Target, a nuclear transport factor 2 family protein from Microbacterium: MQMGSLFADAYLAEIINERDAARRRAAIHRLIHPDIRHMSFDRLVHGREAFELRVNELVAPMTPRMRVSLRGEPEAVDNTVFFRWQMSEDDPVPLAKGGAFVVLDEGMATWFYATATLTSPVDPSLPRADRGG

Starting binder, an 84-residue helical miniprotein: MSKEEKFVKLFAEMFIESLDEDDEEEYVDRMEDSLKPFPELSKKYNKKVLRKKYREARKKPGGLDELQAVIFREMYKKMKEAQK

The site lies mostly on the target's strands. It combines a largely nonpolar surface, including M39, F82, F101, W111 and Y113, with charged residues such as D42, R71, E75, D78 and R84. The binder meets it with helices 1, 2 and 5 and nearby loops. Every structure and binding effect here, however plausible, is computed rather than measured. Each trial makes one change to the template, the best design so far.

Problem 1. If E13R went into helix 1 of the binder, would the complex be more or less stable?

Solution. Less stable, by prediction. Binder E13 forms a salt bridge with target R84, whereas R13 finds no lasting partner, and binder K3 also loses its bridge to target D78. Replacing an attractive charge pair with two positive side chains probably explains the loss. The template stays.

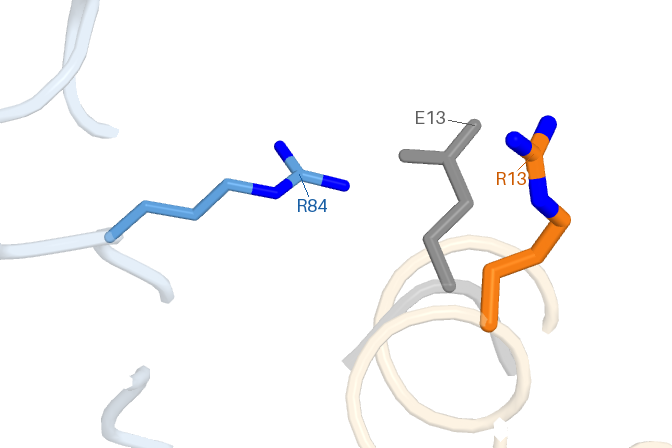
E13R beside target R84, with the old side chain in gray, the new one in orange and target residues in blue. Dashes in these pictures mark polar contacts in a single prediction; the text counts only contacts that most of the models share.

Problem 2. Would you keep or drop the variant with A82E in helix 5?

Solution. Either way; predicted binding hardly shifts. Binder A82 has no steady contact, and the glutamate adds a salt bridge to target R37. An exposed charge pair may repay little more than the cost of displacing water. The change is not carried forward.

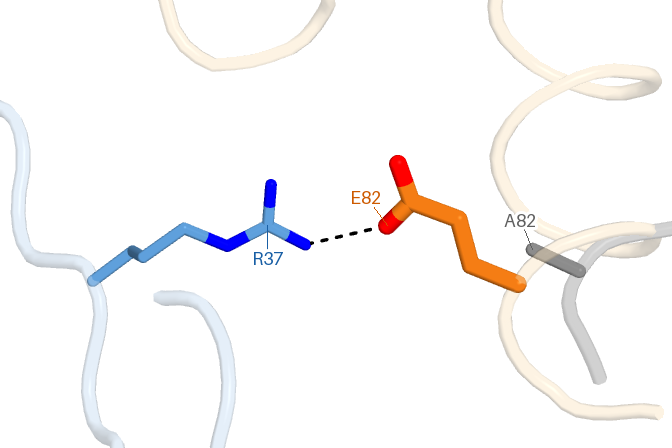
A82E with target R37.

Problem 3. What's the binding verdict on M79Y, also in helix 5?

Solution. Very unfavorable: much weaker predicted binding. Binder M79 rests against target F101, but with tyrosine the complex cannot be modelled reliably. A rigid, polar-tipped ring may not fit where flexible methionine does, though there are no dependable new contacts to confirm this. Methionine stays.

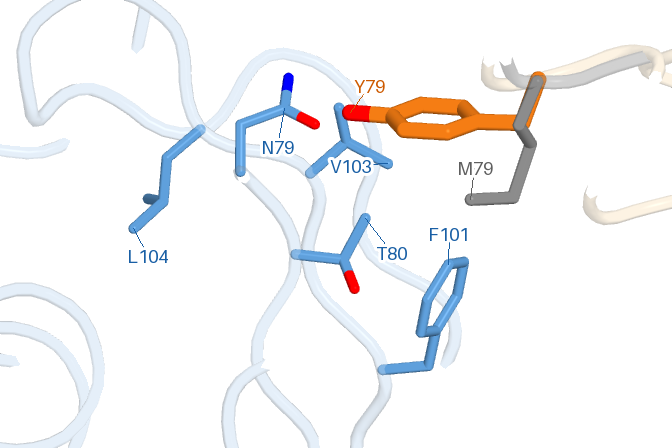
M79Y laid onto the template's pose, near target N79, T80, F101, V103 and L104.

Problem 4. Does L10A, in helix 1, cost us anything in binding?

Solution. Yes, predicted binding is lost. Binder L10 touches target E75 and F82, while alanine reaches only F82. The binder shifts, and its K6 loses contact with target A76 and V77. Alanine seems too small to fill the space between helix and sheet, so the template keeps leucine.

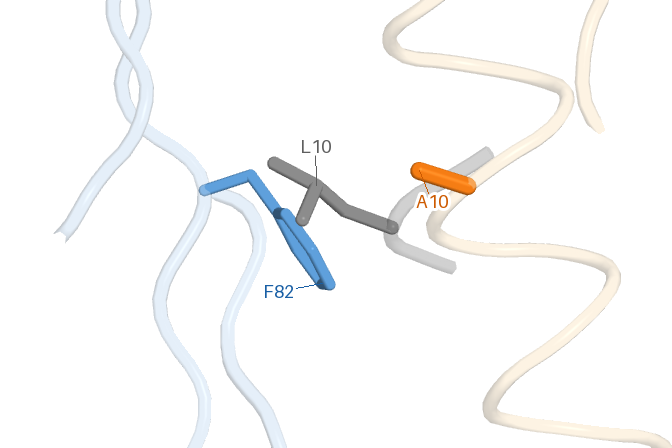
L10A near target F82, with the old binder laid onto the new pose.

Problem 5. How does E17R, in the loop after helix 1, alter the way the binder recognises the target?

Solution. Predicted recognition worsens sharply. Binder E17 makes a salt bridge with target R71, and the arginine variant yields no trustworthy pose. The likely cause is losing the negative charge that complements R71, perhaps compounded by repulsion. The template is unchanged.

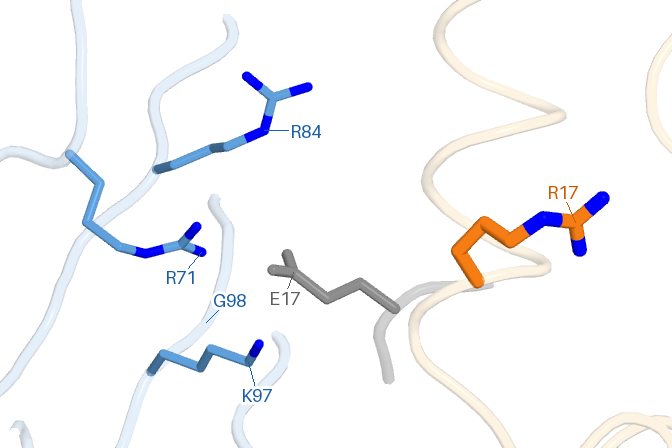
E17R laid onto the template's pose, near target R71, R84, K97 and G98.

Problem 6. Would the variant with Y76F in helix 5 bind less well than the template?

Solution. Yes, it is expected to bind less well. Binder Y76 hydrogen-bonds to target D78. Phenylalanine lacks the hydroxyl and leans on target F101 instead, as the pose moves and binder K3 loses its own link to D78. The new ring contact apparently cannot make up for these polar ones. Tyrosine stays.

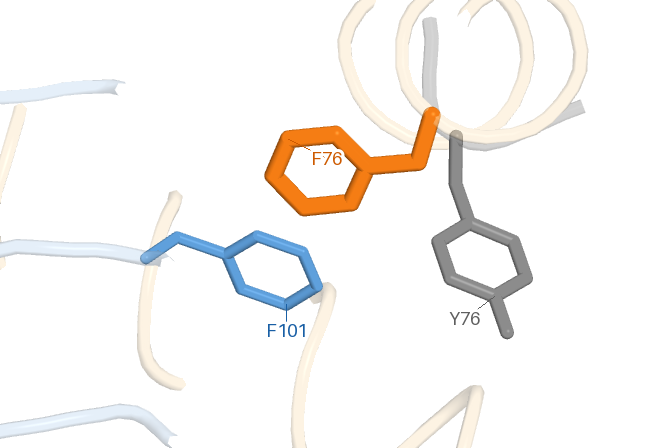
Y76F near target F101, with the old binder laid onto the new pose.

Problem 7. If P37Y went into the loop after helix 2, would the complex be more or less stable?

Solution. Less stable, in the model. Binder P37 sits against target W111. Tyrosine keeps that contact and extends to target R37 and L44, but binder M14 parts from target F101, and binder S18 from target T115. Compact, rigid proline may shape this loop so that the rest of the binder seats well. It stays.

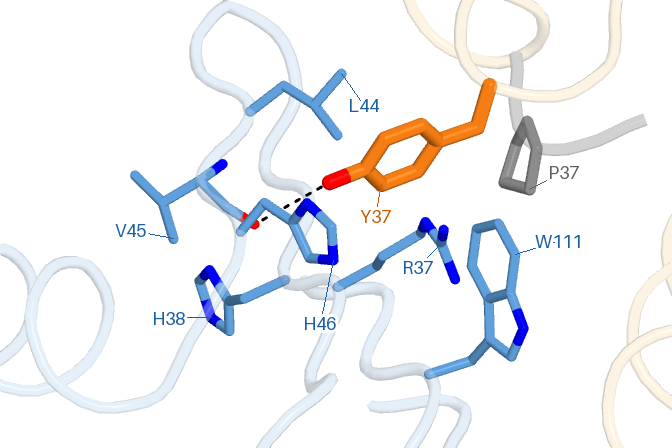
P37Y among target R37, H38, L44, V45, H46 and W111.

Problem 8. Would you keep or drop the variant with M14F in helix 1?

Solution. Keep it; predicted binding improves greatly. Binder F14 touches the same target residues as methionine: F82, G99, A100, F101, Y113 and T115. The pose adjusts, bringing binder L10 against target T80 and V81. A broad, rigid ring probably fills this aromatic-lined patch better, helped by the room that glycine 99 leaves. The gain comes even though binder K3 loses its salt bridge to target D78 and binder E13 ends up near the like charge of target E75. This variant becomes the template.

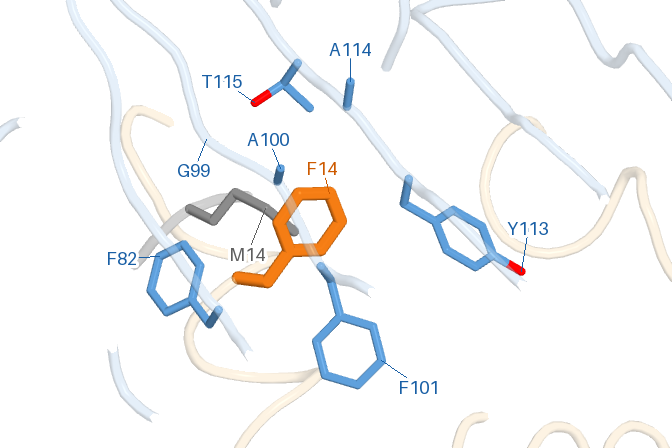
M14F among target F82, G99, A100, F101, Y113, A114 and T115.

Problem 9. What's the binding verdict on D33P, in helix 2?

Solution. Strongly unfavorable: far weaker modelled binding. Binder D33 lies against target M39, F41 and D42, and proline retains only D42. The binder shifts, pulling its L10 away from target T80, V81 and F101. Proline has no backbone amide hydrogen and may distort the helix, which could explain effects so far from the change. The template keeps D33.

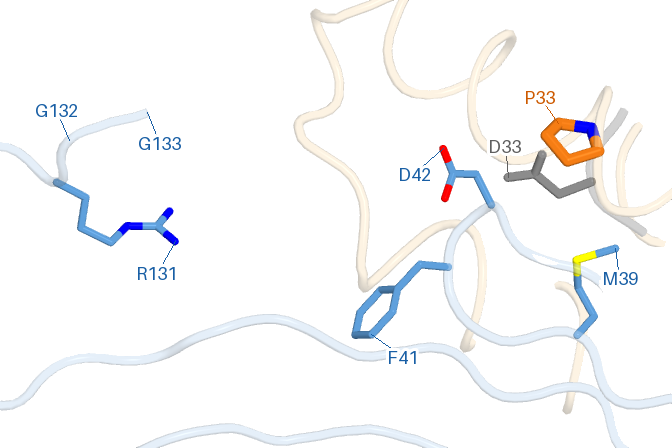
D33P near target M39, F41, D42 and R131.

Problem 10. Does K36A, further along helix 2, cost us anything in binding?

Solution. No cost; predicted binding roughly holds. Binder K36 contacts target M39 and hydrogen-bonds to the backbone of target D42, while alanine only grazes target R37, M39 and W111. In the shifted pose, binder L10 loses some packing, but binder K3 regains target D78 and binder F7 meets target F82. These exchanges may cancel. With no gain, the template stays.

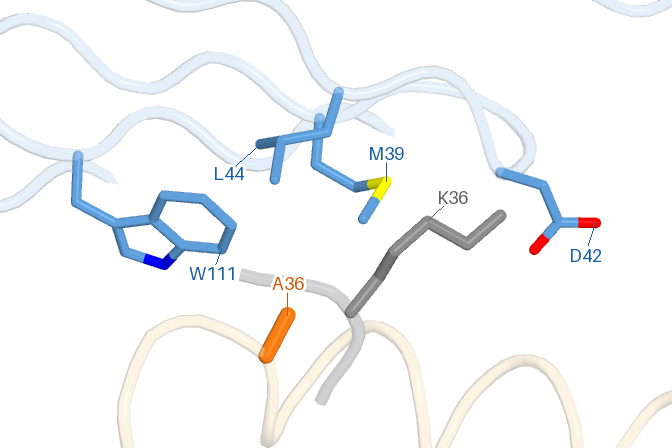
K36A near target M39, D42, L44 and W111.

Problem 11. How does S34A, also in helix 2, alter recognition of the target?

Solution. Recognition is predicted to improve. Both serine and alanine hydrogen-bond to target Y113 through the binder's backbone, so the contacts do not explain the gain. Alanine may help by favoring the helix, or by removing a hydroxyl from a fairly nonpolar setting. The template now carries M14F and S34A.

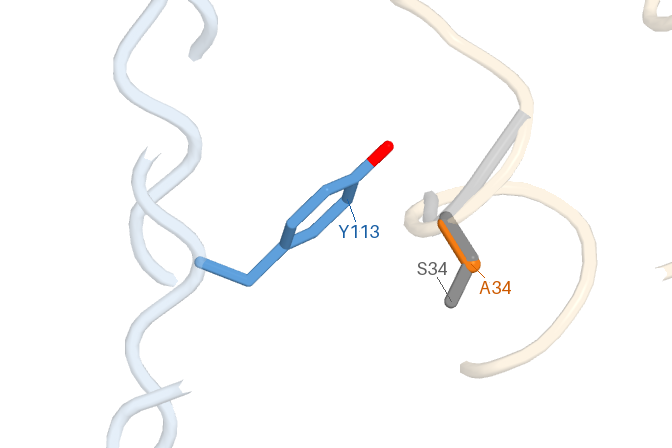
S34A beside target Y113.

Problem 12. Would the variant with the loop change P37I bind less well than the template?

Solution. Yes, far less well by prediction. Binder P37 now nestles against target L44, W111 and Y113. Isoleucine keeps W111 but trades the others for target M39 and F101, and the displaced binder loses the contacts of its L10 with target V77, T80 and V81. As with tyrosine, a larger residue without proline's backbone constraint seems to unsettle helix 1. Proline stays.

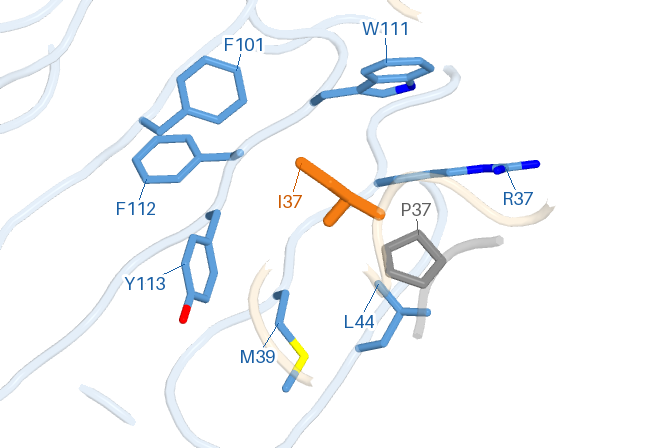
P37I among target R37, M39, L44, F101, W111 and Y113.

Problem 13. If Q83M went into the end of helix 5, would the complex be more or less stable?

Solution. The computed complex is less stable. Binder Q83 only brushes target V103, T110 and W111, while methionine settles against V103. That looks like a sensible nonpolar contact, and the reason for the decline is unclear. The template keeps glutamine.

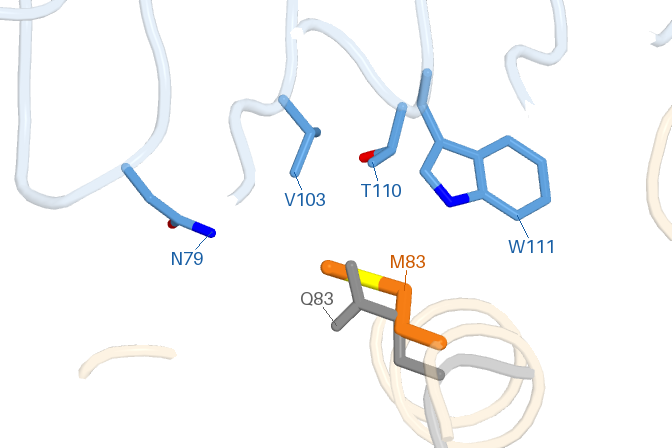
Q83M near target N79, V103, T110 and W111.

Problem 14. Would you keep or drop the variant with F14L in helix 1?

Solution. Drop it; predicted binding suffers badly. Leucine keeps most of binder F14's partners but loses target F82. The pose changes, and binder L10 leaves target V77, T80 and V81, while new salt bridges from binder K3 and K6 fail to compensate. Together with the methionine result, this suggests that the patch rewards the size and flatness of a ring beyond hydrophobicity alone. F14 stays.

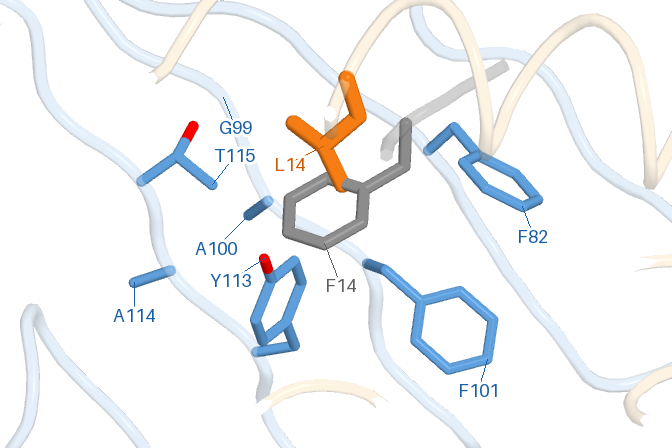
F14L among target F82, G99, A100, F101, Y113 and T115.

Problem 15. What's the binding verdict on E17I, in the loop after helix 1?

Solution. Very unfavorable: binding is predicted to be much weaker. In this template, binder E17 pairs with target R71 and R84 and also lies against target F82. Isoleucine leaves the model without a credible pose. Since a neutral residue fares badly here just as a positive one does, the missing carboxylate is the likeliest common cause. Glutamate stays.

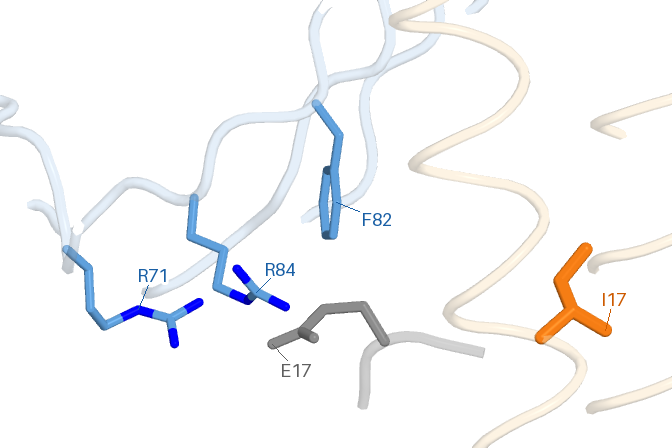
E17I laid onto the template's pose, near target R71, F82 and R84.

Problem 16. Does F14T, in helix 1, cost us anything in binding?

Solution. Yes, a great deal of predicted binding is lost. Of binder F14's partners, threonine keeps only target F82. The binder moves, and its L10 again loses target V77, T80 and V81. A small, polar, branched side chain presumably leaves much of the patch uncovered and suits the helix poorly. The template keeps phenylalanine.

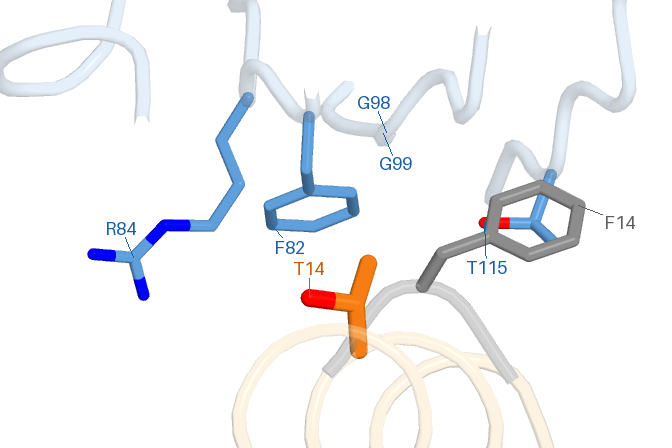
F14T near target F82, R84, G98, G99 and T115, with the old binder laid onto the new pose.

Problem 17. How does L10Y, in helix 1, alter recognition of the target?

Solution. Modelled recognition becomes far worse. Binder L10 fits among target E75, V77, T80, V81, F82 and F101, but tyrosine touches only V77 in an altered pose. Taken with the alanine trial, this points to a space suited to a medium-sized nonpolar side chain, with tyrosine too bulky or too polar. Leucine stays.

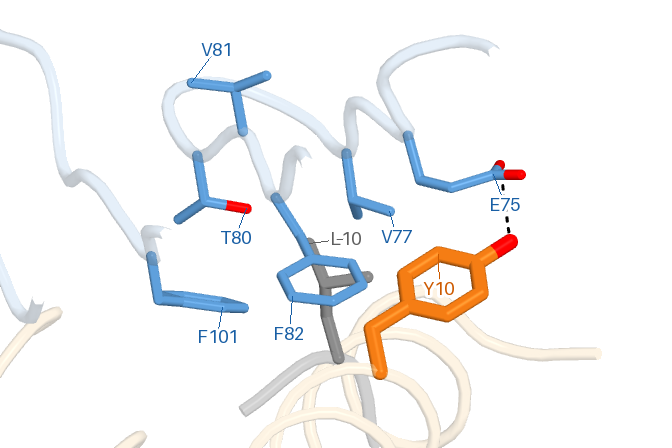
L10Y near target E75, V77, T80, V81, F82 and F101.

The best design overall carries M14F and S34A. It is predicted to bind far better than the starting binder, with a confidently modelled interface.

Final binder: MSKEEKFVKLFAEFFIESLDEDDEEEYVDRMEDALKPFPELSKKYNKKVLRKKYREARKKPGGLDELQAVIFREMYKKMKEAQK

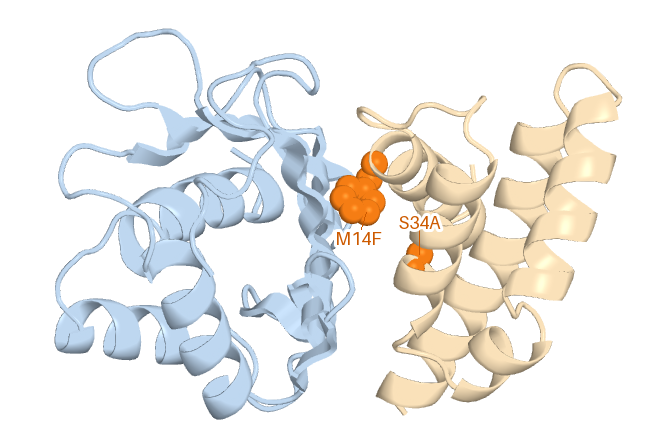
The whole final complex, with the target in pale blue, the binder in pale orange and the changed side chains, F14 and A34, as orange spheres.

The predictions favor a binder that covers this target's sheet with closely fitted nonpolar side chains from helix 1. Binder position 14 does best with phenylalanine, over target G99 and between F82, F101 and Y113. Position 10 prefers leucine to both a smaller and a larger residue, and binder F7 and F11 extend the cover over target F101. Beside this core, position 17 needs an acidic side chain facing target R71 and R84.

Around helix 2, the models favor keeping D33, placing alanine at 34 and retaining proline at 37 against target L44, W111 and Y113, while position 36 tolerates alanine. In helix 5, Y76, M79 and Q83 each outperform the one alternative tried.

The predictions argue against arginine at binder positions 13 and 17, proline at 33, a smaller side chain at 14, and tyrosine at 10, 37 or 79. Extra contacts at the rim bring no predicted gain in these trials, and many of the largest losses coincide with binder L10 slipping from its seat on the sheet.